The target is a pentapeptide repeat-containing protein from Bacteroidetes bacterium HGW-Bacteroidetes-6.

Target sequence: MTTDFFSTITEAQNEGGSVNLSDKKFEDGSLENYQITDSYFERVEFFKMNFSAVAFVAVYFIDCQFIDCTFTDDCSFYKTEFHNCRLEKCRFNSGEFNKCEFYSIDFLINTCEKWSLDWSFFYSSDLRRNIFFDGSLKGTIFSECKMFGFKTERMSIDKDYLPKFDQIDMSEDGNSTDYGSSEEILSLICKID

Starting nanobody, numbered sequentially along its chain: EVQLVESGGGLVQAGGFLRLSCELRGSILSLYYVAWFRQAPGKEREFVAGMRRFTIYREFVKGRFTISRDNAKSTVYLQMSSLKPEDTAIYFCARTSDGFYELYLLEGDYWGRGTQVTVSS

Folding the sequences together gives this model.
């Protein structure tokens, strides 16, 4: 019996509308035209879920996984935090991570089209083998990240708010401490000369 | 008025211990991310450790430094052990409500004045 995500979150809402969920698995479902605010998800697994026009505002994901999920129709994450999470083989189409913070996450083998990472912070995270088209990195900070195979095409660039790269490992195996400068990494990732 | 006051710095031999304190005056400590940064002579200020609901440590200090807090005293601590000469720096504490992004970009906003740590070989 497959647990419905919408029913679960609406039943779990407290008097303030916030949701605290833990130890749940959601598979082959969807959520559309919905906003989740001031909520906590701990050890929650999302497998093959489809999110369309969903907003996550001030949400905390702790030890969560998103595997093979799709985010479409201007999905947005705003001031949302991810701690020790895995986002793998997901498709992000037309939306954003805006002012989001990512701590010790695996963000692997994802395809992002028209997806913004503006004003977001990636810390001590594995970002290898991701593909970005027609996206944006305005003011985005990457620190202590692994970024081999982080490929971009047609990124929107704002020279007043260039992304910053600090201690980026570009090796395939993710075990190098021979870091390039922020300018070298910027040239490789954002193709700026 | 918000003030962050560091103390506990000093001179110590390699392999030694120090405990730094950061007193946050004028604010409820539990509402904020609080972080320690350090700046060696001639180098950029760098993140060391931070906390609010979770602790975050830079790789070069993992296993040697521990961040903790006492909400009743509005104080955050950095317990430093196995100190090395390369840990010599001025150590600063800082706070933010929005995570650590703003601390990377902002100088002098809700920062302490620092406390010197010197580790002799």
């Amino acid at each position: 019996m497959t647990t419905d995500f919408f029913s679960t979150i609406t039943e779990a809402q407290n008097e303030g509308g916030s949701v605290n969920l833990s130890d749940k698995k959601f598979e082959d479902g969807s959520l559309e035209n919905y906003q989740i605010t001031d909520s906590y998800f701990e050890r929650v697994e999302f497998f093959k879920m489809n999110f369309s026009a969903v907003a996550f505002v001030a949400v905390y994901f702790i030890d969560c996984q998103f595997i093979d999920c799709t985010f479409t129709d201007d999905c947005s994450f705003y001031k949302t935090e991810f701690h020790n999470c895995r986002l793998e083989k997901c498709r992000f189409n037309s939306g954003e991570f805006n002012k989001c913070e990512f701590y010790s996450i695996d963000f692997l083998i994802n395809t992002c089209e028209k997806w913004s990472l503006d004003w977001s912070f990636f810390y001590s995270s594995d970002l290898r083998r991701n593909i970005f088209f027609d996206g944006s990195l305005k003011g985005t900070i990457f620190s202590e990240c692994k970024m081999f195979g982080f490929k971009t095409e047609r990124m929107s660039i704002d020279k007043d708010y260039l992304p910053k790269f600090d201690q980026i490992d570009m090796s395939e195996d993710g075990n190098s401490t021979d870091y390039g400068s922020s300018e070298e990494i910027l040239s490789l990732i954002c193709k700026i000369d | 008025e918000v003030q962050l006051v560091e103390s506990g710095g000093g001179l110590v031999q390699a392999g030694g211990f120090l405990r730094l304190s950061c007193e946050l005056r004028g604010s409820i400590l539990s509402l904020y991310y609080v972080a320690w940064f350090r700046q060696a002579p001639g180098k950029e200020r760098e993140f060391v450790a931070g906390m609010r609901r979770f602790t975050i440590y830079r790789e070069f200090v993992k296993g040697r430094f521990t961040i903790s807090r006492d909400n009743a005293k509005s104080t955050v601590y950095l317990q430093m052990s196995s100190l090395k000469p390369e840990d010599t720096a001025i150590y600063f504490c800082a706070r933010t409500s929005d995570g650590f992004y703003e601390l990377y970009l902002l100088e002098g906003d809700y920062w302490g004045r620092g406390t010197q740590v010197t580790v002799s070989s």

Every structure and outcome I describe comes from a prediction model rather than a measurement, so real binding may differ.

## Step 1: Three aromatics

We begin with F54->L, F100->W and Y101->T. In the binder's CDR2, F54 rests against target I62 and H83. In CDR3, F100 touches target Y103, while Y101 lies across target W119, S120, F121, G139 and I141 and hydrogen-bonds to the G139 backbone. Both CDR3 residues also use their backbones to hydrogen-bond to target E101.

With these mutations, the binder is predicted to bind less tightly. The model cannot place it reliably, and we cannot single out a culprit.

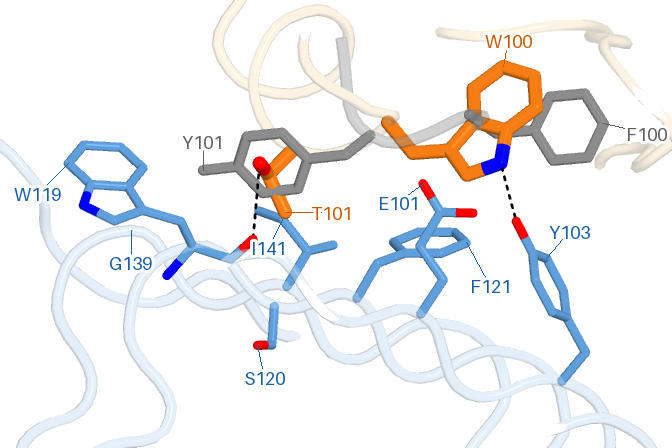
Y101->T and F100->W near target E101, Y103, W119 and F121, with old side chains in gray, new ones in orange and target residues in blue. These views use one predicted model apiece and draw its polar contacts as dashes; the text goes by what most predictions agree on, which may be fewer bonds.

## Step 2: Valine at 101

Now take Y101->V alone, replacing the ring that spans target W119, F121 and I141. Once this variant is adopted, the modelled binder holds the target more loosely. No dependable pose emerges, but I suspect valine is too short to cover that patch or reach G139.

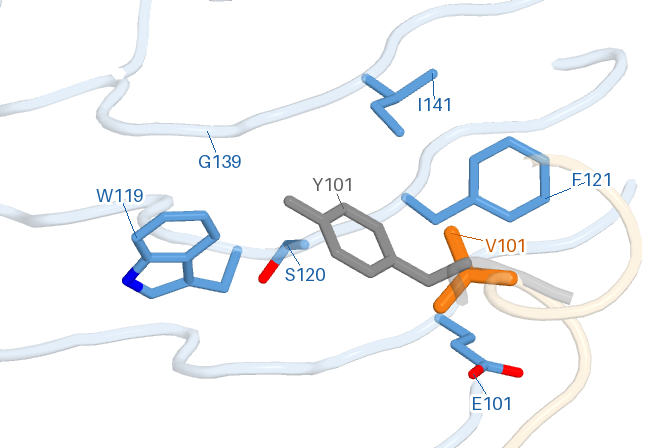
Y101->V beside target W119, F121, G139 and I141.

## Step 3: Along CDR2

Next come F54->W, R58->H and E59->S. Binder F54 contacts target I62 and H83, R58 leans on Y123 and forms salt bridges with E144 and D166, and E59 just grazes E144.

If I had to sum up the prediction in a word, it'd be worse. The placement is uncertain, though shorter, mostly neutral histidine is a plausible liability opposite those acids.

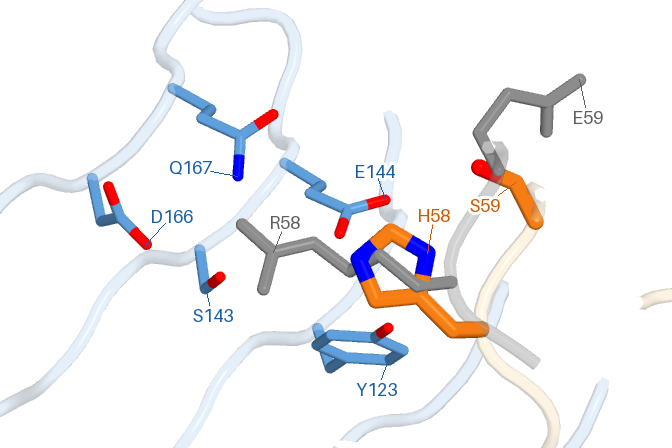
R58->H and E59->S near target Y123, E144 and D166.

## Step 4: Asparagine at 101

Y101->N puts a small amide where the binder's ring meets target W119, F121 and I141. In the model, it appears to impair binding severely, leaving no trustworthy pose. Asparagine can hydrogen-bond, but probably lacks the reach and nonpolar surface this site needs.

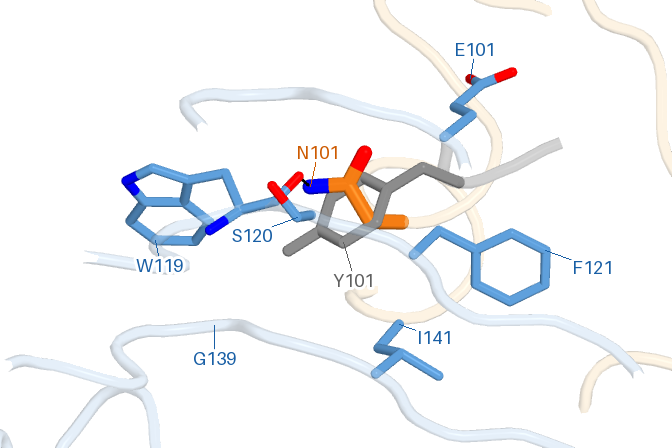
Y101->N among target W119, S120, F121 and G139.

## Step 5: Valine at 100

Next door, F100->V replaces the residue that touches target Y103 and makes a backbone hydrogen bond to target E101. With it in place, predicted binding is far weaker than for the baseline, still our starting design. The pose is unresolved. Valine keeps the backbone groups, so I infer that the ring itself matters.

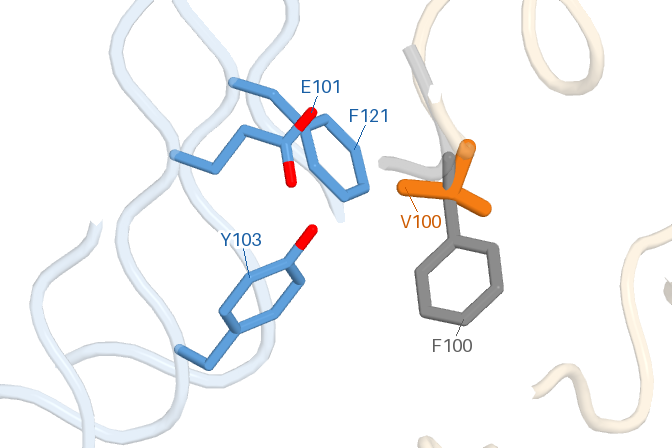
F100->V beside target E101, Y103 and F121.

## Step 6: Across CDR3

Here we combine D98->S, F100->L and Y104->K. Binder D98 forms a salt bridge with target K79, and F100 meets Y103. Binder Y104 sits against target F121, I141 and S143, hydrogen-bonding to S143 and D166.

Under this variant, interaction with the target is expected to be strongly disfavoured. There is no reliable structure to inspect, but losing two rings from an aromatic-rich interface could explain it.

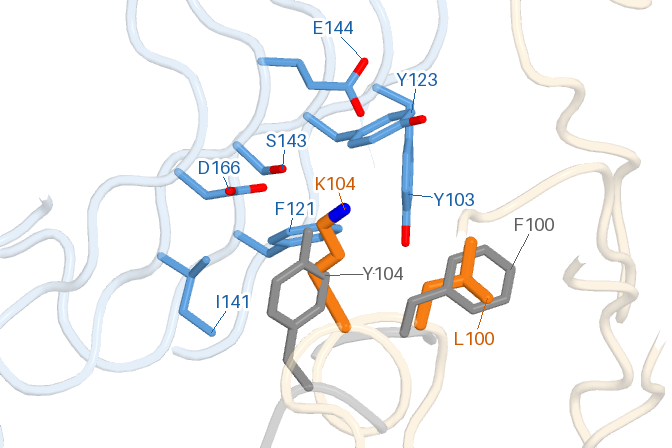
Y104->K and F100->L near target Y103, F121, I141 and D166.

## Step 7: Positions 53 and 104

R53->L changes a CDR2 residue that lies against target Y40 and hydrogen-bonds to it. Y104->D changes the ring over target F121 and I141.

With this pair, the binder appears to bind far less tightly in the model, which finds no convincing arrangement. Aspartate would give up the ring and bring negative charge toward target D166, although the leucine may contribute too.

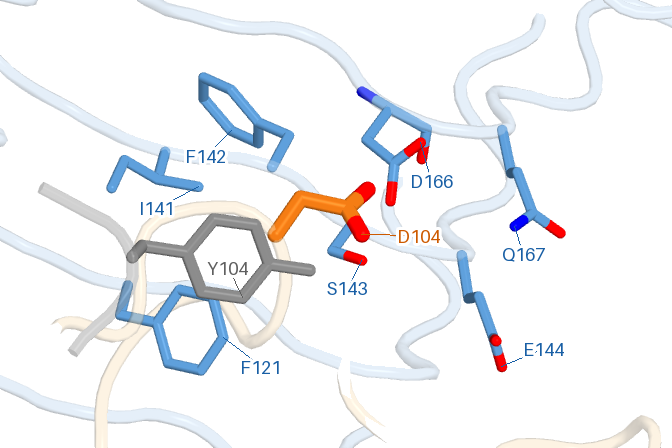
Y104->D, laid onto the baseline's pose, near target F121, I141, S143 and D166.

## Step 8: Positions 54 and 99

F54->W returns, now with G99->N. Binder F54 touches target I62 and H83, and G99 only brushes target E101. Once this variant is adopted, the binder is predicted to bind about as before, so we keep the baseline.

Tryptophan retains the old contacts and adds target Y60, N99 remains peripheral, and binder D98 loses its salt bridge to K79. Gain and loss may cancel. Since tryptophan can fit here, the trouble in step 3 more likely involves position 58 or 59.

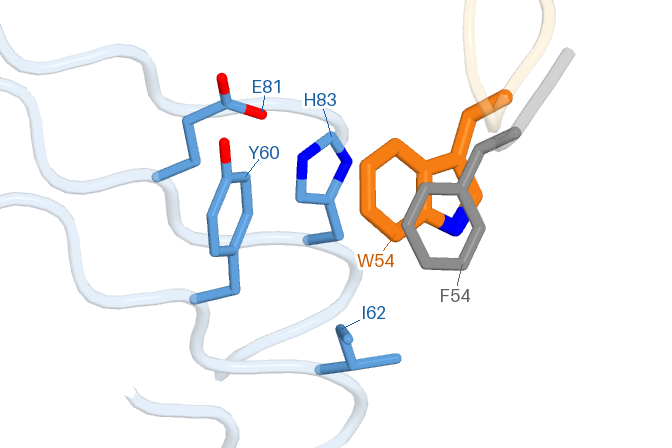
F54->W beside target Y60, I62 and H83.

## Step 9: Positions 58, 101 and 105

Consider R58->P, Y101->S and L105->I. Binder R58 pairs with target E144 and D166, Y101 covers the W119 patch, and L105 nestles against I141 and K164.

In a word, the forecast is worse. The model settles on no clear pose. Proline drops the positive charge and serine is another short residue at 101, so either could be responsible, while isoleucine's effect stays hidden.

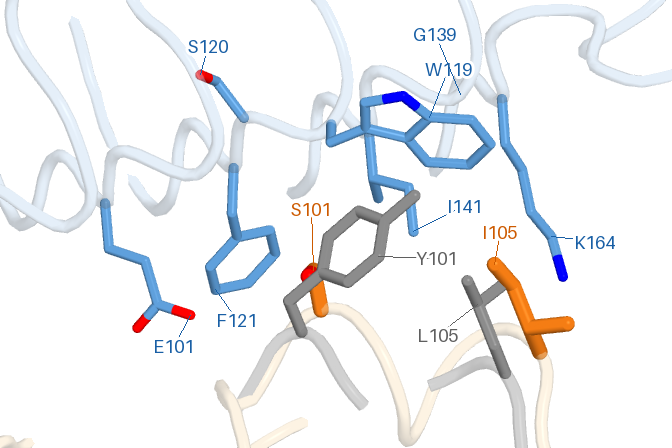
Y101->S and L105->I near target W119, F121, I141 and K164.

## Step 10: Two tryptophans

R53->W and Y57->W both sit in CDR2, where R53 engages target Y40 and Y57 makes only glancing contact with Y123. Together they appear to impair modelled binding. The bulky rings may be hard to accommodate, but without a credible pose that is a guess.

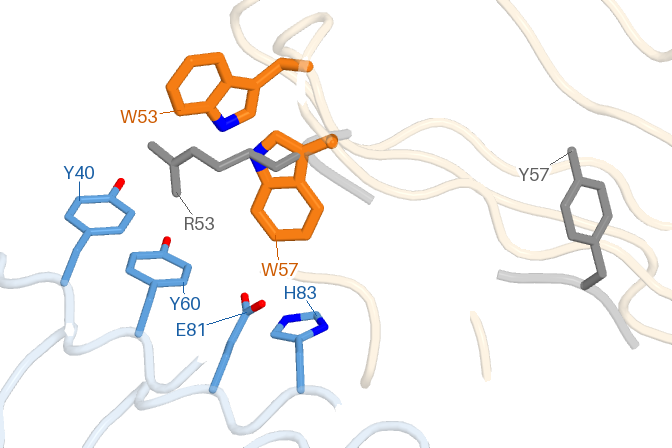
Y57->W and R53->W, laid onto the baseline's pose, with target Y40, Y60, E81 and H83.

## Step 11: Positions 58 and 104

R58->Y replaces the binder's partner for target E144 and D166, and Y104->I replaces the tyrosine that hydrogen-bonds to S143 and D166. With both in place, computed binding is much weaker than for the baseline.

The docking is unreliable. Both mutations remove polar partners of D166, which may matter, and isoleucine's hydrophobicity is evidently not enough to rescue the pair.

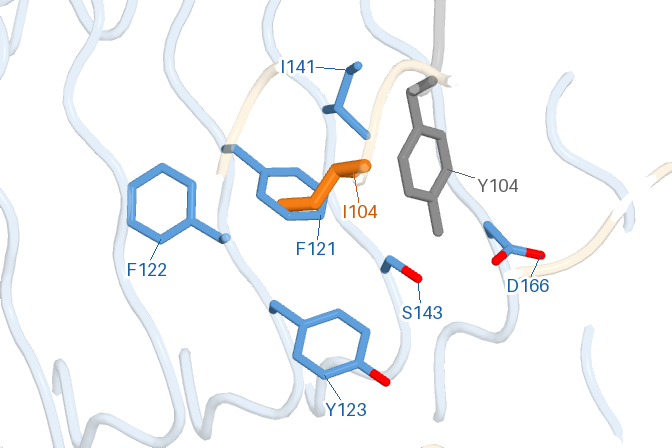
Y104->I, laid onto the baseline's pose, near target F121, I141, S143 and D166.

## Step 12: Positions 98, 99 and 105

Now we have D98->E, G99->F and L105->I. Binder D98 pairs with target K79, G99 skims E101, and L105 contacts I141 and K164.

Under this variant, interaction is predicted to be disfavoured, and the binder's position is unclear. Two of the mutations are conservative, so crowding by phenylalanine is a tempting explanation, but nothing isolates it.

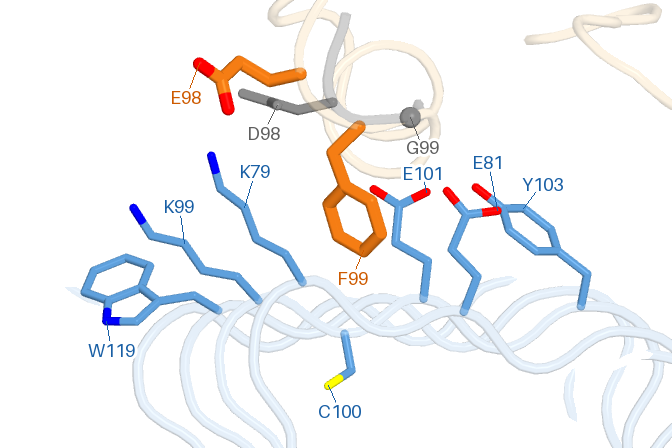
G99->F and D98->E, laid onto the baseline's pose, near target K79, E101 and W119.

## Step 13: Positions 54, 59 and 101

The mutations are F54->Y, E59->H and Y101->R. Recall that binder F54 meets target I62 and H83, E59 is at the fringe of E144, and Y101 covers the W119 patch. With these three, the binder appears to bind far more tightly in the model, and this becomes our baseline.

Y54 now lies against target H83 and Y103 and hydrogen-bonds to target S104. H59 contacts E144 and Q167, makes a backbone hydrogen bond to E144, and removes a negative charge beside that acid. R101 keeps the hydrogen bonds to target E101 and G139 and still covers W119, F121 and I141, presumably because it has the length that the short replacements lack.

The gain comes despite losing binder D98's salt bridge to K79 and binder Y104's hydrogen bond to D166. We cannot yet divide the credit.

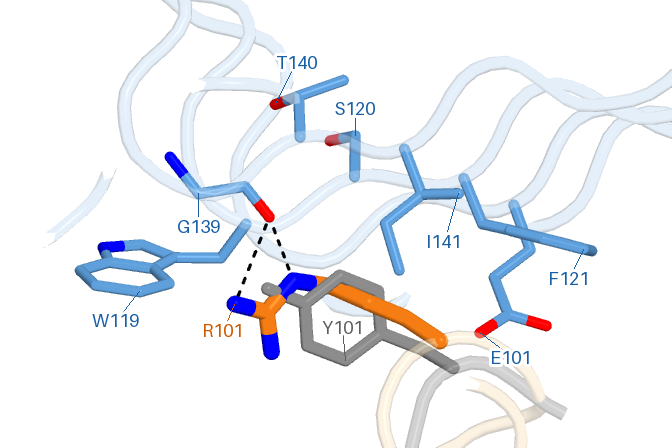
Y101->R beside target E101, W119, F121, G139 and I141.

## Step 14: The hydroxyl at 54

Y54->F removes just the hydroxyl from the ring that touches target H83 and Y103 and hydrogen-bonds to S104. Once it is adopted, the binder is expected to bind more loosely, so tyrosine stays.

Phenylalanine returns to I62 and H83, giving up Y103 and S104, and a new backbone hydrogen bond from binder R58 to target Y123 does not compensate. The hydroxyl probably anchors the ring in a better spot.

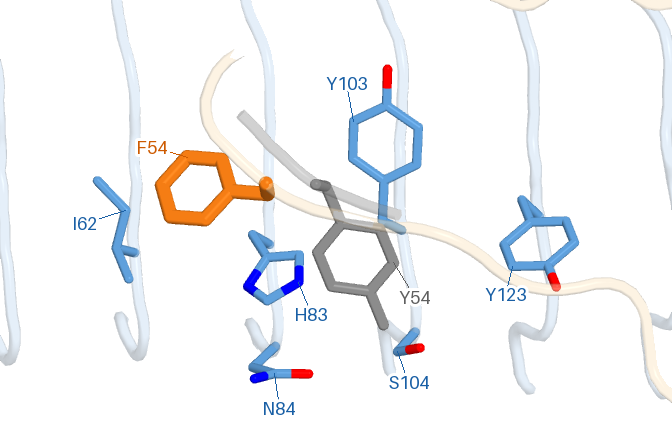
Y54->F among target I62, H83, Y103 and S104.

## Step 15: Positions 53 and 106

Next are R53->T and L106->G. In this baseline, binder R53 rests on target Y40 and Y60, while L106 in CDR3 has no lasting target contact. My one-word summary of the prediction is better, and both mutations carry forward.

T53 hydrogen-bonds to target E81, while G106 stays off the target. Binder R52 regains a hydrogen bond to Y60, present in the starting design, and adds a salt bridge to E81. Framework residue K62 pairs with target E144. Perhaps the smaller threonine lets CDR2 settle in, though glycine could help indirectly.

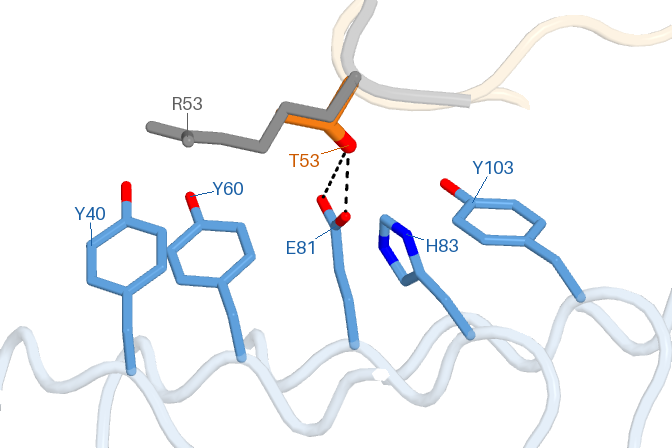
R53->T near target Y40, Y60 and E81.

## Step 16: Positions 58, 59 and 108

We try R58->K, H59->E and G108->A. Binder R58 now pairs with target D166, H59 touches Q167, and G108 in CDR3 makes no steady contact. The combination appears to have essentially no effect on predicted binding, and the baseline stands.

Lysine preserves the salt bridge, E59 puts a like charge near target E144, and A108 remains out of contact. Binder Y104's hydrogen bond to D166, which had reappeared in the baseline, drops out. A flat result can conceal opposing effects.

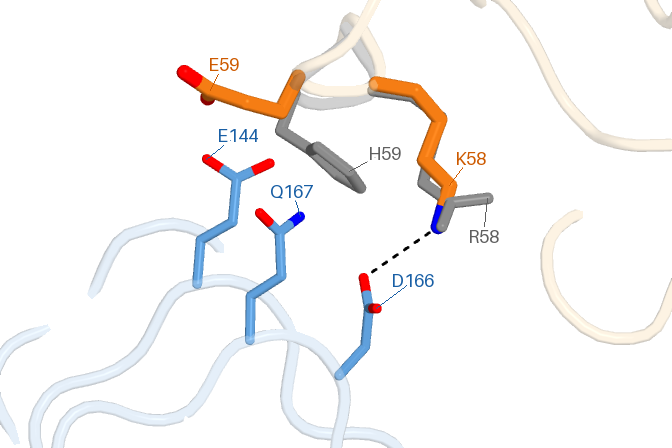
H59->E and R58->K near target E144, D166 and Q167.

## Step 17: Alanine at 108

G108->A on its own adds a methyl group at a binder position with no steady target partner. With it in place, predicted binding is stronger than for the baseline, and we keep it.

The contacts do not explain this: alanine gains none, and binder Y104 again loses its hydrogen bond to D166. Alanine may restrain the loop in a useful shape. The result also suggests that R58->K and H59->E together offset a benefit in step 16.

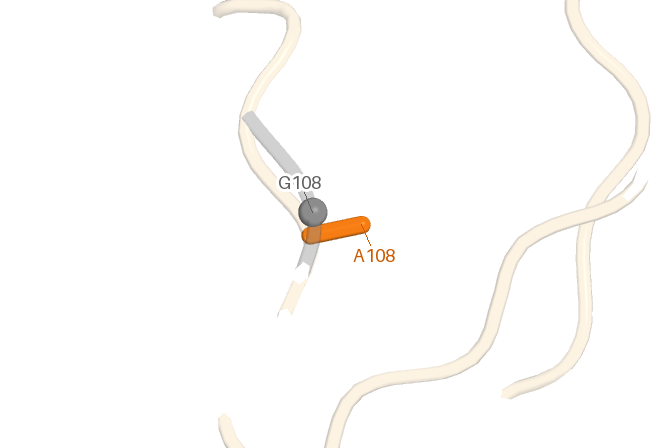
G108->A, with no target residue close enough to be drawn.

## What this target wants

The best design carries R53->T, F54->Y, E59->H, Y101->R, L106->G and G108->A. The model places it confidently and predicts far better binding than for the starting nanobody.

Final sequence: EVQLVESGGGLVQAGGFLRLSCELRGSILSLYYVAWFRQAPGKEREFVAGMRTYTIYRHFVKGRFTISRDNAKSTVYLQMSSLKPEDTAIYFCARTSDGFRELYLGEADYWGRGTQVTVSS

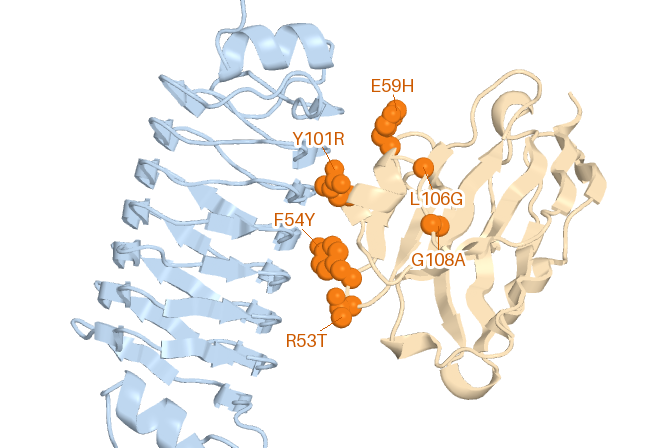
The final complex, with the target in pale blue, the binder in pale orange and the side chains that differ from the start as orange spheres.

The predictions favour broad coverage of the target's exposed aromatic and nonpolar side chains. In CDR3, that means phenylalanine at 100 against target Y103 and F121, and a long residue, arginine or tyrosine, at 101 over W119, F121 and I141. Binder Y104 and L105 extend the coverage to S143 and K164, though neither is tested alone. In CDR2, tyrosine at 54 is preferred to phenylalanine, probably for its hydrogen bond to target S104, and I56 lies against Y103, F121 and Y123.

Around that core, the model favours polar or positive partners for the target's acids: binder Y33, R52 and T53 for E81, K62 for E144, and a positive residue at 58 for D166, with histidine beside it at 59. Away from the contacts, it prefers alanine to glycine at 108.

What fares poorly is a short side chain at 101, valine at 100, and every combination that removes the ring at 104 or the charge at 58. An acid at 59, close to target E144, also looks worth avoiding, although that evidence comes only from combined mutations.